# Side-chain recognition between a minibinder and a bacterial OB-fold protein

The target is a bacterial OB-fold nucleic acid binding domain-containing protein, with the sequence: MISFFKTTTLLLTFSLTSFTNNAFSHHAFAAEFDRDKPISFTGTVTEMKWANPHAWIYVDVENSNGEIINWALETRAANNLIRLGWRPGDLPVGTILQIQGWQARNNTPTASLSAATLPDGRPLFSNSPN

The starting design is a minibinder of 66 residues: PPFLEEFSPEEMIRLYRVNAKFLGRQYKKAKKKGKTVKEFLGQFSPEQLREFALVFRLYREIKANQ

In silico complex, binder last:
């Protein structure tokens, strides 16, 4: 079963998706966030930036128009995450997350992360990674 | 409990497209570096591979029932 899924799925995926290009200039800024613009969606991690005073998680998300948009999610400071026992690599690229937060006031695809859920149902960053 | 099993067909199709784009881009980079498919897949944990496979399996089941 697993071998069948891996082989068939990945081959079909590669033939369907090969030539998409992305630009990411807007993700570098801390933004004021709007509590009247809640976001709730599922996405796939493309990058995590370990920084202070905030770490950033970047995720690909499909919007209602069928466009795949890279969202920048502001979270806790890298030093705070390290004190909880998290280290670079503990949130690997490709991780699927269910995400809640508030969008930036400037209406860019940027949000303050209020909660994220790992595929096994555990909350992200609530406990050590183990 | 895993949240992926609670998705509607439309949510699953969206997630499939996102994952397909992500994996396609990662494979294109790996191929430019001369990596084999085995080397490309080796960058992912067994858990990640199971999650990708589950999403792709569920997508195929949706399409097979149309």
């Amino acid at each position: 079963m697993i071998s069948f899924f891996k082989t068939t799925t990945l081959l079909l995926t590669f033939s369907l998706t090969s030539f998409t290009n992305n630009a990411f200039s807007h993700h570098a800024f801390a933004a004021e966030f709007d509590r009247d613009k809640p976001i709730s969606f599922t996405g796939t991690v493309t990058e995590m930036k370990w920084a202070n005073p905030h770490a950033w998680i970047y995720v690909d998300v499909e919007n209602s128009n069928g466009e795949i948009i890279n969202w920048a999610l502001e979270t806790r400071a890298a030093n705070n995450l390290i004190r909880l026992g998290w280290r670079p690599g503990d949130l690997p690229v490709g991780t699927i997350l269910q995400i809640q937060g508030w969008q930036a006031r400037n209406n860019t695809p940027t949000a303050s992360l209020s909660a994220a859920t790992l595929p096994d149902g555990r909350p992200l960053f609530s406990n050590s990674p183990n | 409990p895993p949240f992926l099993e609670e998705f509607s067909p439309e949510e699953m199709i969206r997630l499939y497209r996102v994952n397909a784009k992500f994996l396609g881009r990662q494979y294109k980079k790996a191929k430019k570096k001369g990596k084999t498919v085995k080397e490309f897949l080796g960058q992912f944990s067994p858990e990640q591979l199971r999650e990708f496979a589950l999403v792709f399996r569920l997508y195929r089941e949706i399409k097979a029932n149309q």

The site spans several target strands and their neighboring loops. Target Thr42, Thr44, Gly94 and Ile96 lie between a patch formed by Asp60, Val61, Glu62 and Ile68 and a loop carrying Pro119 and Asp120. The binder meets this surface with its N-terminal loop and its first and third helices.

All structures and outcomes here are computed rather than measured, each change being judged from a predicted model of the interface. Every mutant is made from, and compared with, the parent, meaning the best design up to that point.

## Tyr16Phe

Tyr16Phe leaves computed binding about the same. Neither ring makes a lasting contact with the target from this position in helix 1, so the deleted hydroxyl has no partner there to lose. The binder shifts, giving up the backbone hydrogen bond between its Phe3 and target Pro119. The starting design remains the parent.

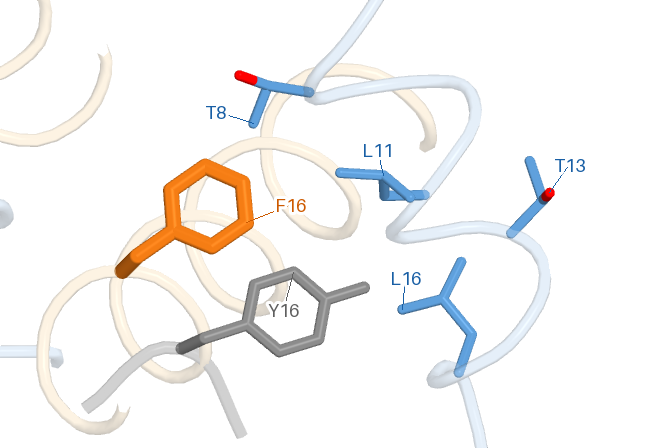
Tyr16Phe, with the old side chain in gray, the new one in orange, and target Thr8, Leu11, Thr13 and Leu16 in blue. These views use one predicted model apiece and draw its polar contacts as dashes; the text goes by what most predictions agree on, which may be fewer bonds.

## Phe56Asn

Phe56Asn brings neither a predicted gain nor a loss, and is not kept. This helix 3 position has no consistent target partner, whether aromatic or polar. The binder again moves, and its Phe3 loses contact with target Ile96 and the hydrogen bond to Pro119.

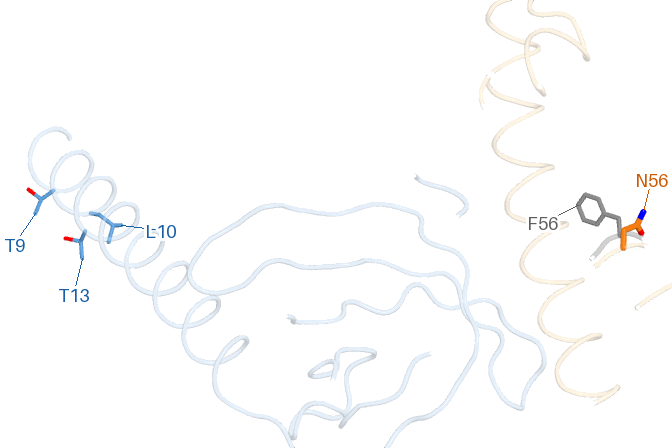
Phe56Asn, shown with target Thr9, Leu10 and Thr13.

## Gln48Ala

Computed binding goes down with Gln48Ala. In the parent, this helix 3 glutamine rests against target Pro92 and hydrogen-bonds to the backbone of Val93. Alanine is short and has no side-chain amide to offer that backbone, which plausibly explains the loss, although the mutant cannot be placed reliably on the target.

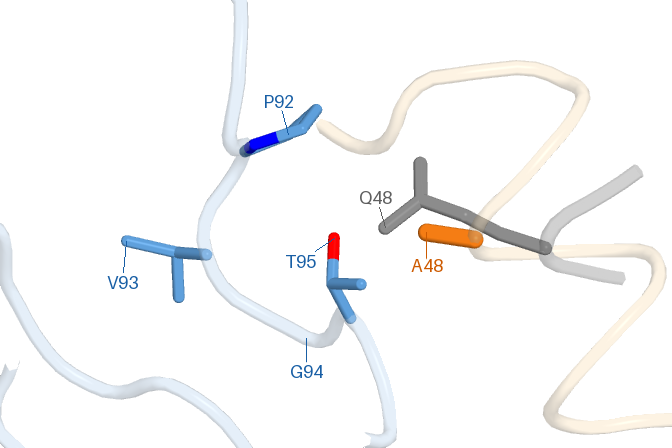
Gln48Ala beside target Pro92, Val93, Gly94 and Thr95.

## Lys21Val

With Lys21Val, computed binding holds level and the parent stays. Both side chains lean on target Ile68 from helix 1, despite a shift in the binder's position. The contact probably uses the hydrocarbon part of lysine, which valine can replace.

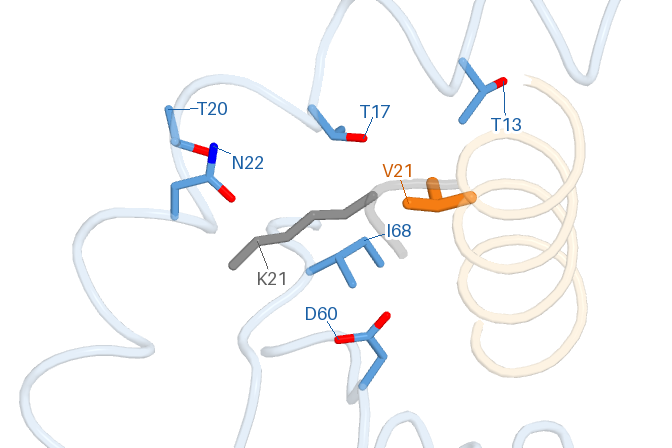
Lys21Val, with target residues including Asp60 and Ile68.

## Val18Asn

Val18Asn causes a large predicted loss. The parent's valine, in helix 1, nestles against target Asp60, Val61, Glu62 and Ile68, while the mutant has no dependable bound model. Despite its acidic residues, this patch appears to want a nonpolar partner. An amide of similar size would have to shed water, perhaps without finding hydrogen bonds in return.

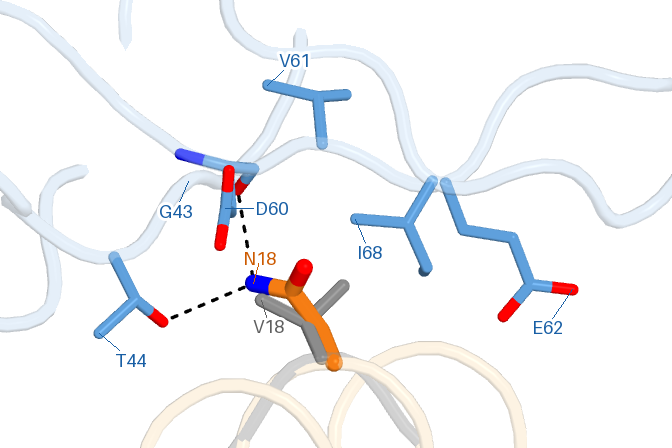
Val18Asn among target residues including Asp60, Val61, Glu62 and Ile68.

## Pro2Asp + Leu41Pro + Phe56Asn

Together, Pro2Asp + Leu41Pro + Phe56Asn give a predicted loss and an uncertain placement. Binder Pro2 grazes target Pro119 and Asp120, so an aspartate there might be repelled. Binder Leu41 has no lasting target contact, but proline could disrupt helix 2. Phe56Asn is neutral alone, which casts suspicion on the other two changes without separating them.

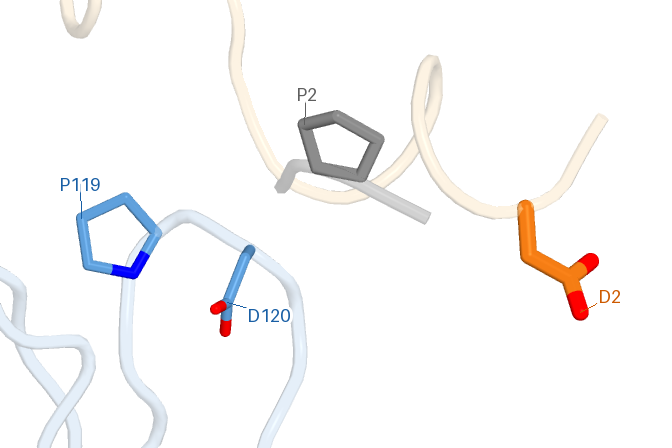
Pro2Asp near target Pro119 and Asp120, with the mutant superimposed on the parent's pose.

## Phe7Tyr

Phe7Tyr makes no appreciable difference to computed binding and is not carried forward. The ring, in the N-terminal loop, still lies against target Thr42 and now hydrogen-bonds to it as well. Meanwhile binder Phe3 loses its backbone hydrogen bond to target Pro119, so the two effects may cancel.

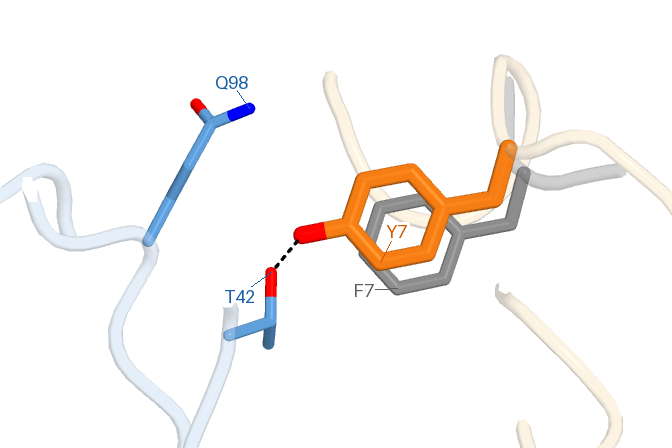
Phe7Tyr with target Thr42 and Gln98.

## Phe22Tyr

Computed binding goes down sharply with Phe22Tyr. The parent's phenylalanine reaches from helix 1 to cover target Thr44, Val93 and Gly94. No trustworthy complex emerges for the mutant, but a ring fitted this close to the target may leave no room for an added hydroxyl, or no way to satisfy it.

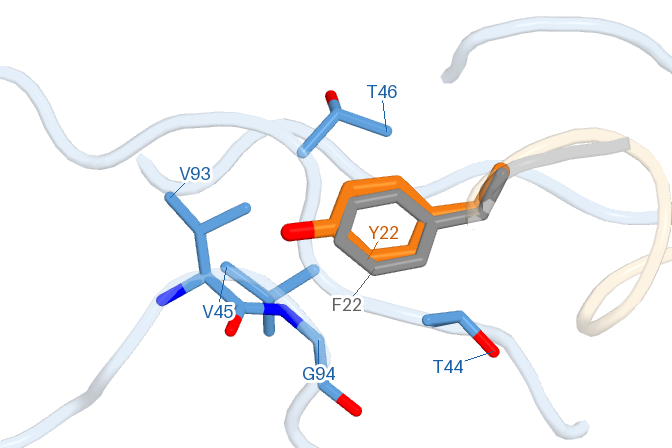
Phe22Tyr, superimposed on the parent's pose, with target Thr44, Val45, Thr46, Val93 and Gly94.

## Glu51Asn

Glu51Asn produces a large predicted gain and becomes the parent. Old and new side chains both press on target Pro119 from helix 3, so the contacts alone do not explain the result. One possibility is that a shorter, neutral residue better suits a target loop that also carries the acidic Asp120.

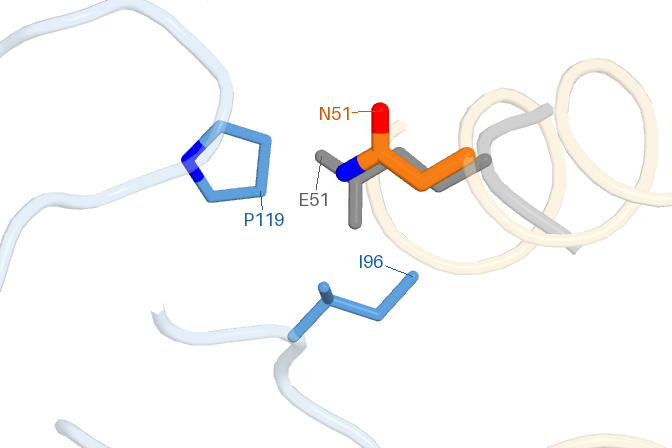
Glu51Asn with target Ile96 and Pro119.

## Phe3Arg + Leu15Tyr + Val18Leu

A large predicted loss follows Phe3Arg + Leu15Tyr + Val18Leu, and the bound arrangement becomes unreliable. In the parent, Phe3 spreads across target Ile96 to Gln98 and Thr117 to Pro119, Leu15 meets target Thr42 and Ile96, and Val18 occupies the patch around target Val61. The mutant puts a charge into the first contact and extra bulk into the others. Any of these could be responsible.

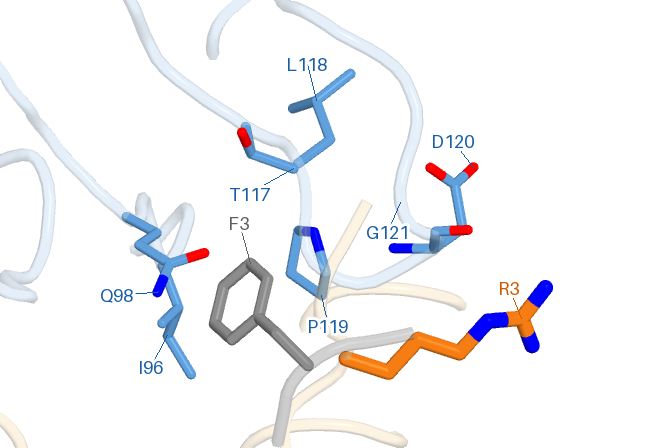
Phe3Arg, overlaid on the parent's pose, with target Ile96, Gln98 and Thr117 through Gly121.

## Pro1Asn + Val18Leu + Phe22Asn

Pro1Asn + Val18Leu + Phe22Asn sends computed binding far down, leaving no credible docked structure. Binder Pro1 only brushes target Asp120 and Gly121, so the helix 1 changes are likelier causes. Leucine may crowd the space beside target Val61, and asparagine cannot reproduce the ring's cover of target Thr44, Val93 and Gly94. Their separate effects are unknown.

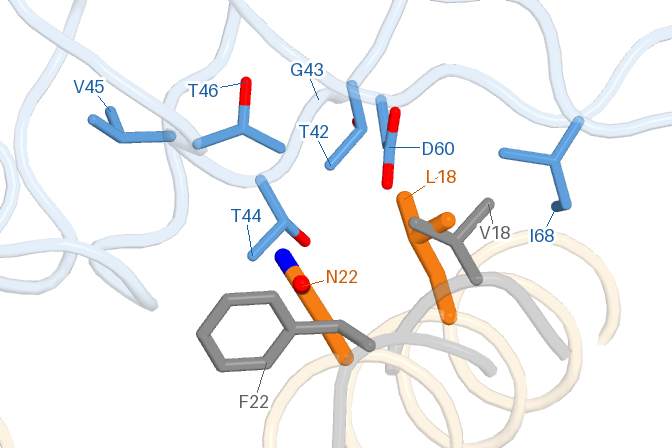
Val18Leu and Phe22Asn with target Thr42 through Thr46, Asp60 and Ile68.

## Pro2Thr

Computed binding goes up markedly with Pro2Thr, which joins Glu51Asn in the parent. Proline only skims target Pro119, Asp120 and Gly121, whereas threonine settles against Pro119. Releasing proline's backbone constraint may let the N-terminal loop fit better, even though binder Phe3 gives up its contact with target Leu97.

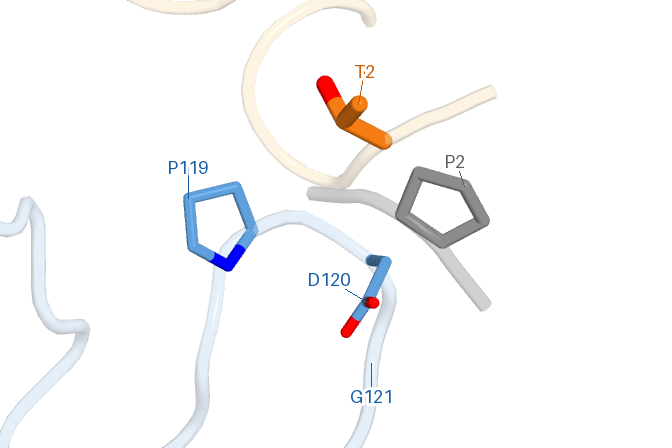
Pro2Thr beside target Pro119, Asp120 and Gly121.

## Arg14Met

Arg14Met results in a large predicted loss. Methionine keeps the helix 1 contact with target Glu62, and binder Leu4 even gains one with target Ile96, so packing does not account for the drop. The positive charge may matter near Glu62, although Arg14 forms no modelled salt bridge with it.

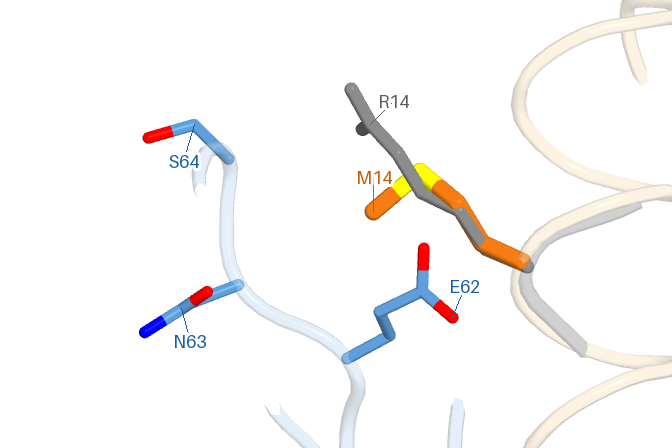
Arg14Met with target Glu62, Asn63 and Ser64.

## Val55Phe

With Val55Phe, computed binding goes down steeply. The helix 3 valine makes only glancing contact with target Ile96, and the mutant has no well-defined position on the target. A light contact need not imply spare room, and the larger ring may collide with the target or the binder's own helices.

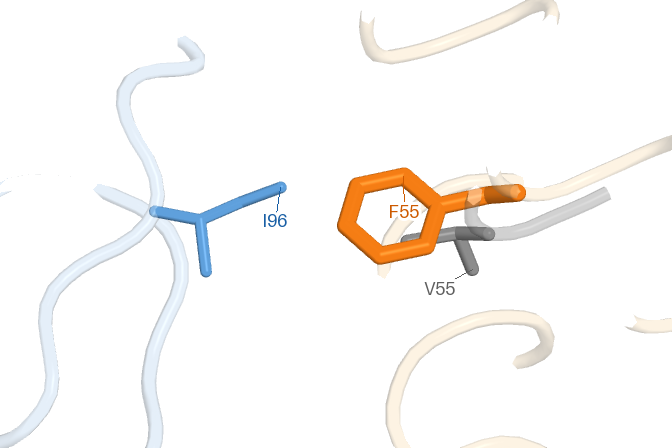
Val55Phe next to target Ile96.

## Phe7Met + Met12Leu + Gly42Gln

Phe7Met + Met12Leu + Gly42Gln yields a predicted gain, and all three changes enter the parent. Met7 preserves the contact with target Thr42, while binder positions 12 and 42 have no steady partner on the target before or after. Binder Phe3 regains target Leu97, and Leu15 reaches target Gly43. A flexible methionine might ease packing, and replacing glycine might stabilize helix 2, but no single change can be credited.

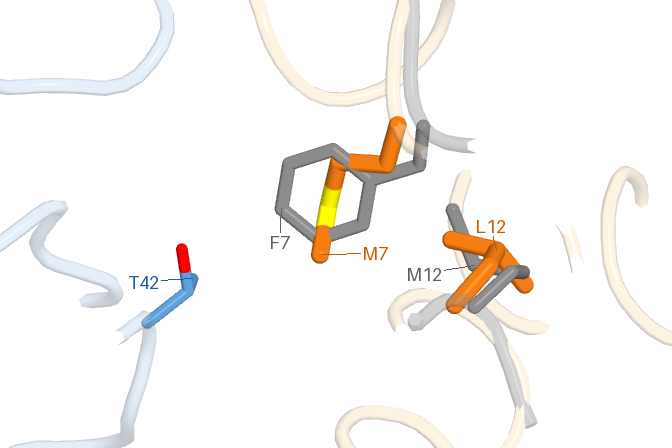
Phe7Met and Met12Leu with target Thr42.

## Glu47Asn

Computed binding is essentially unchanged by Glu47Asn, so the parent keeps its glutamate. That helix 3 residue forms a salt bridge with target Arg122 but also sits near the like charge of target Asp120. Asparagine engages neither, and the lost attraction and relieved repulsion may balance.

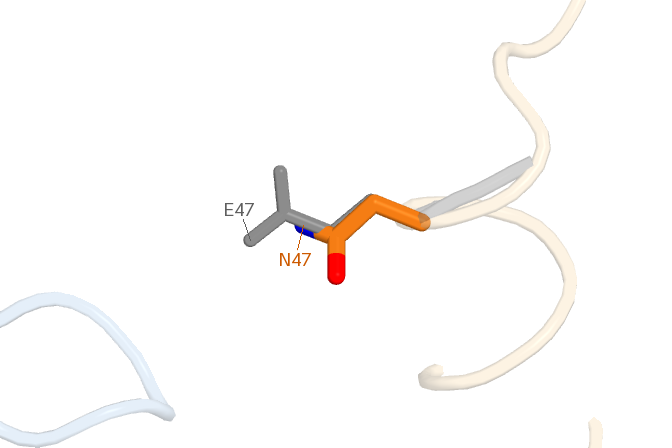
Glu47Asn, with the parent overlaid on the mutant's pose and no target residue near enough to draw.

## Leu15Thr

Leu15Thr is neutral for computed binding and is not retained. Leucine lies across target Thr42, Gly43 and Ile96, whereas threonine scarcely reaches Thr42. Neighbors may compensate, since binder Glu11 gains a hydrogen bond to target Thr42 and binder Asn19 comes against target Ile96.

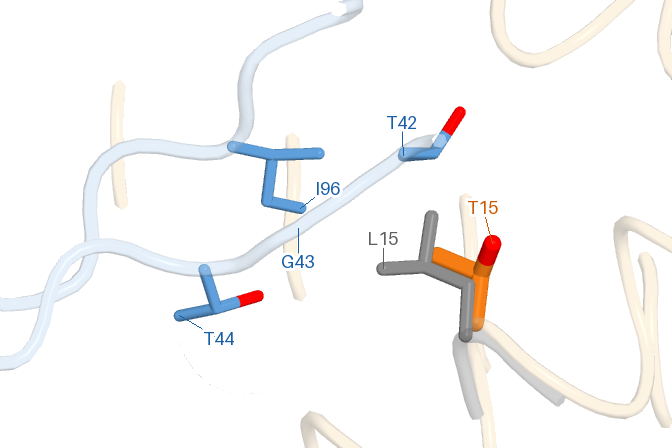
Leu15Thr with target Thr42, Gly43, Thr44 and Ile96.

## Thr2Pro + Val18Ala + Lys21His

The mutant Thr2Pro + Val18Ala + Lys21His shows a large predicted loss. The restored proline rests on target Asp120 instead of Pro119, alanine hardly reaches the patch that valine filled, and histidine maintains the contact with target Ile68. Undoing Pro2Thr and shrinking residue 18 are both plausible causes, though this mutant cannot apportion the effect.

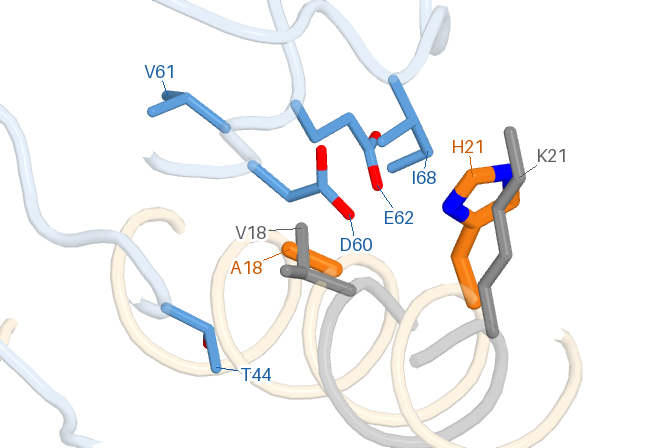
Val18Ala and Lys21His with target Thr44, Asp60, Val61, Glu62 and Ile68.

## Phe22His

Computed binding goes down with Phe22His. Where phenylalanine sits firmly on target Thr44, Val93 and Gly94, histidine makes only faint contact with target Val45, Thr46, Val93 and Gly94. The smaller, more polar ring seems to cover this surface less well.

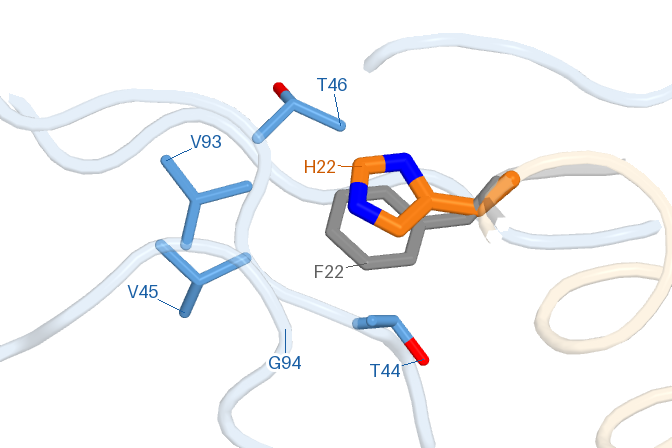
Phe22His with target Thr44, Val45, Thr46, Val93 and Gly94.

## The resulting design

The best design of the series carries Pro2Thr + Phe7Met + Met12Leu + Gly42Gln + Glu51Asn. It shows a large predicted gain over the start, and its interface is modelled with confidence.

Its sequence is: PTFLEEMSPEELIRLYRVNAKFLGRQYKKAKKKGKTVKEFLQQFSPEQLRNFALVFRLYREIKANQ

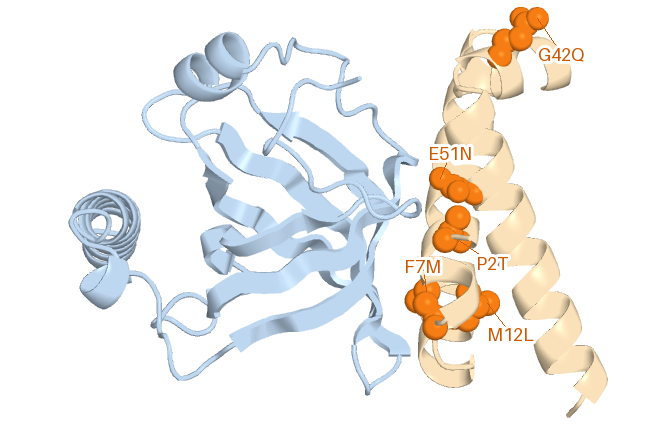
The whole complex, with the target in pale blue, the binder in pale orange, and side chains that differ from the start as orange spheres.

## What the target wants from a binder

Along helix 1, the predictions favor closely fitted nonpolar side chains: valine at position 18 against the target patch around Val61 and Ile68, and phenylalanine at 22 over target Thr44, Val93 and Gly94. Positive charge appears to complement the nearby acids. Binder Arg14 is preferred to methionine, and Arg17 and Arg25 form modelled salt bridges with target Glu62 and Asp60, respectively.

Around target Pro119, the predictions favor threonine over proline at binder position 2 and asparagine over glutamate at 51. Binder Phe3 makes broad contact there, though it is never changed alone, and Gln48 supplies an amide for the backbone of target Val93. Binder positions 7, 15, 16, 21, 47 and 56 each tolerate at least one alternative.

The changes to avoid, on these predictions, are a polar side chain at 18, a more polar ring at 22, a bulky ring at 55, and removal of the charge at 14 or the amide at 48. Making residue 18 larger or smaller also looks unfavorable, although that evidence comes only from combined changes.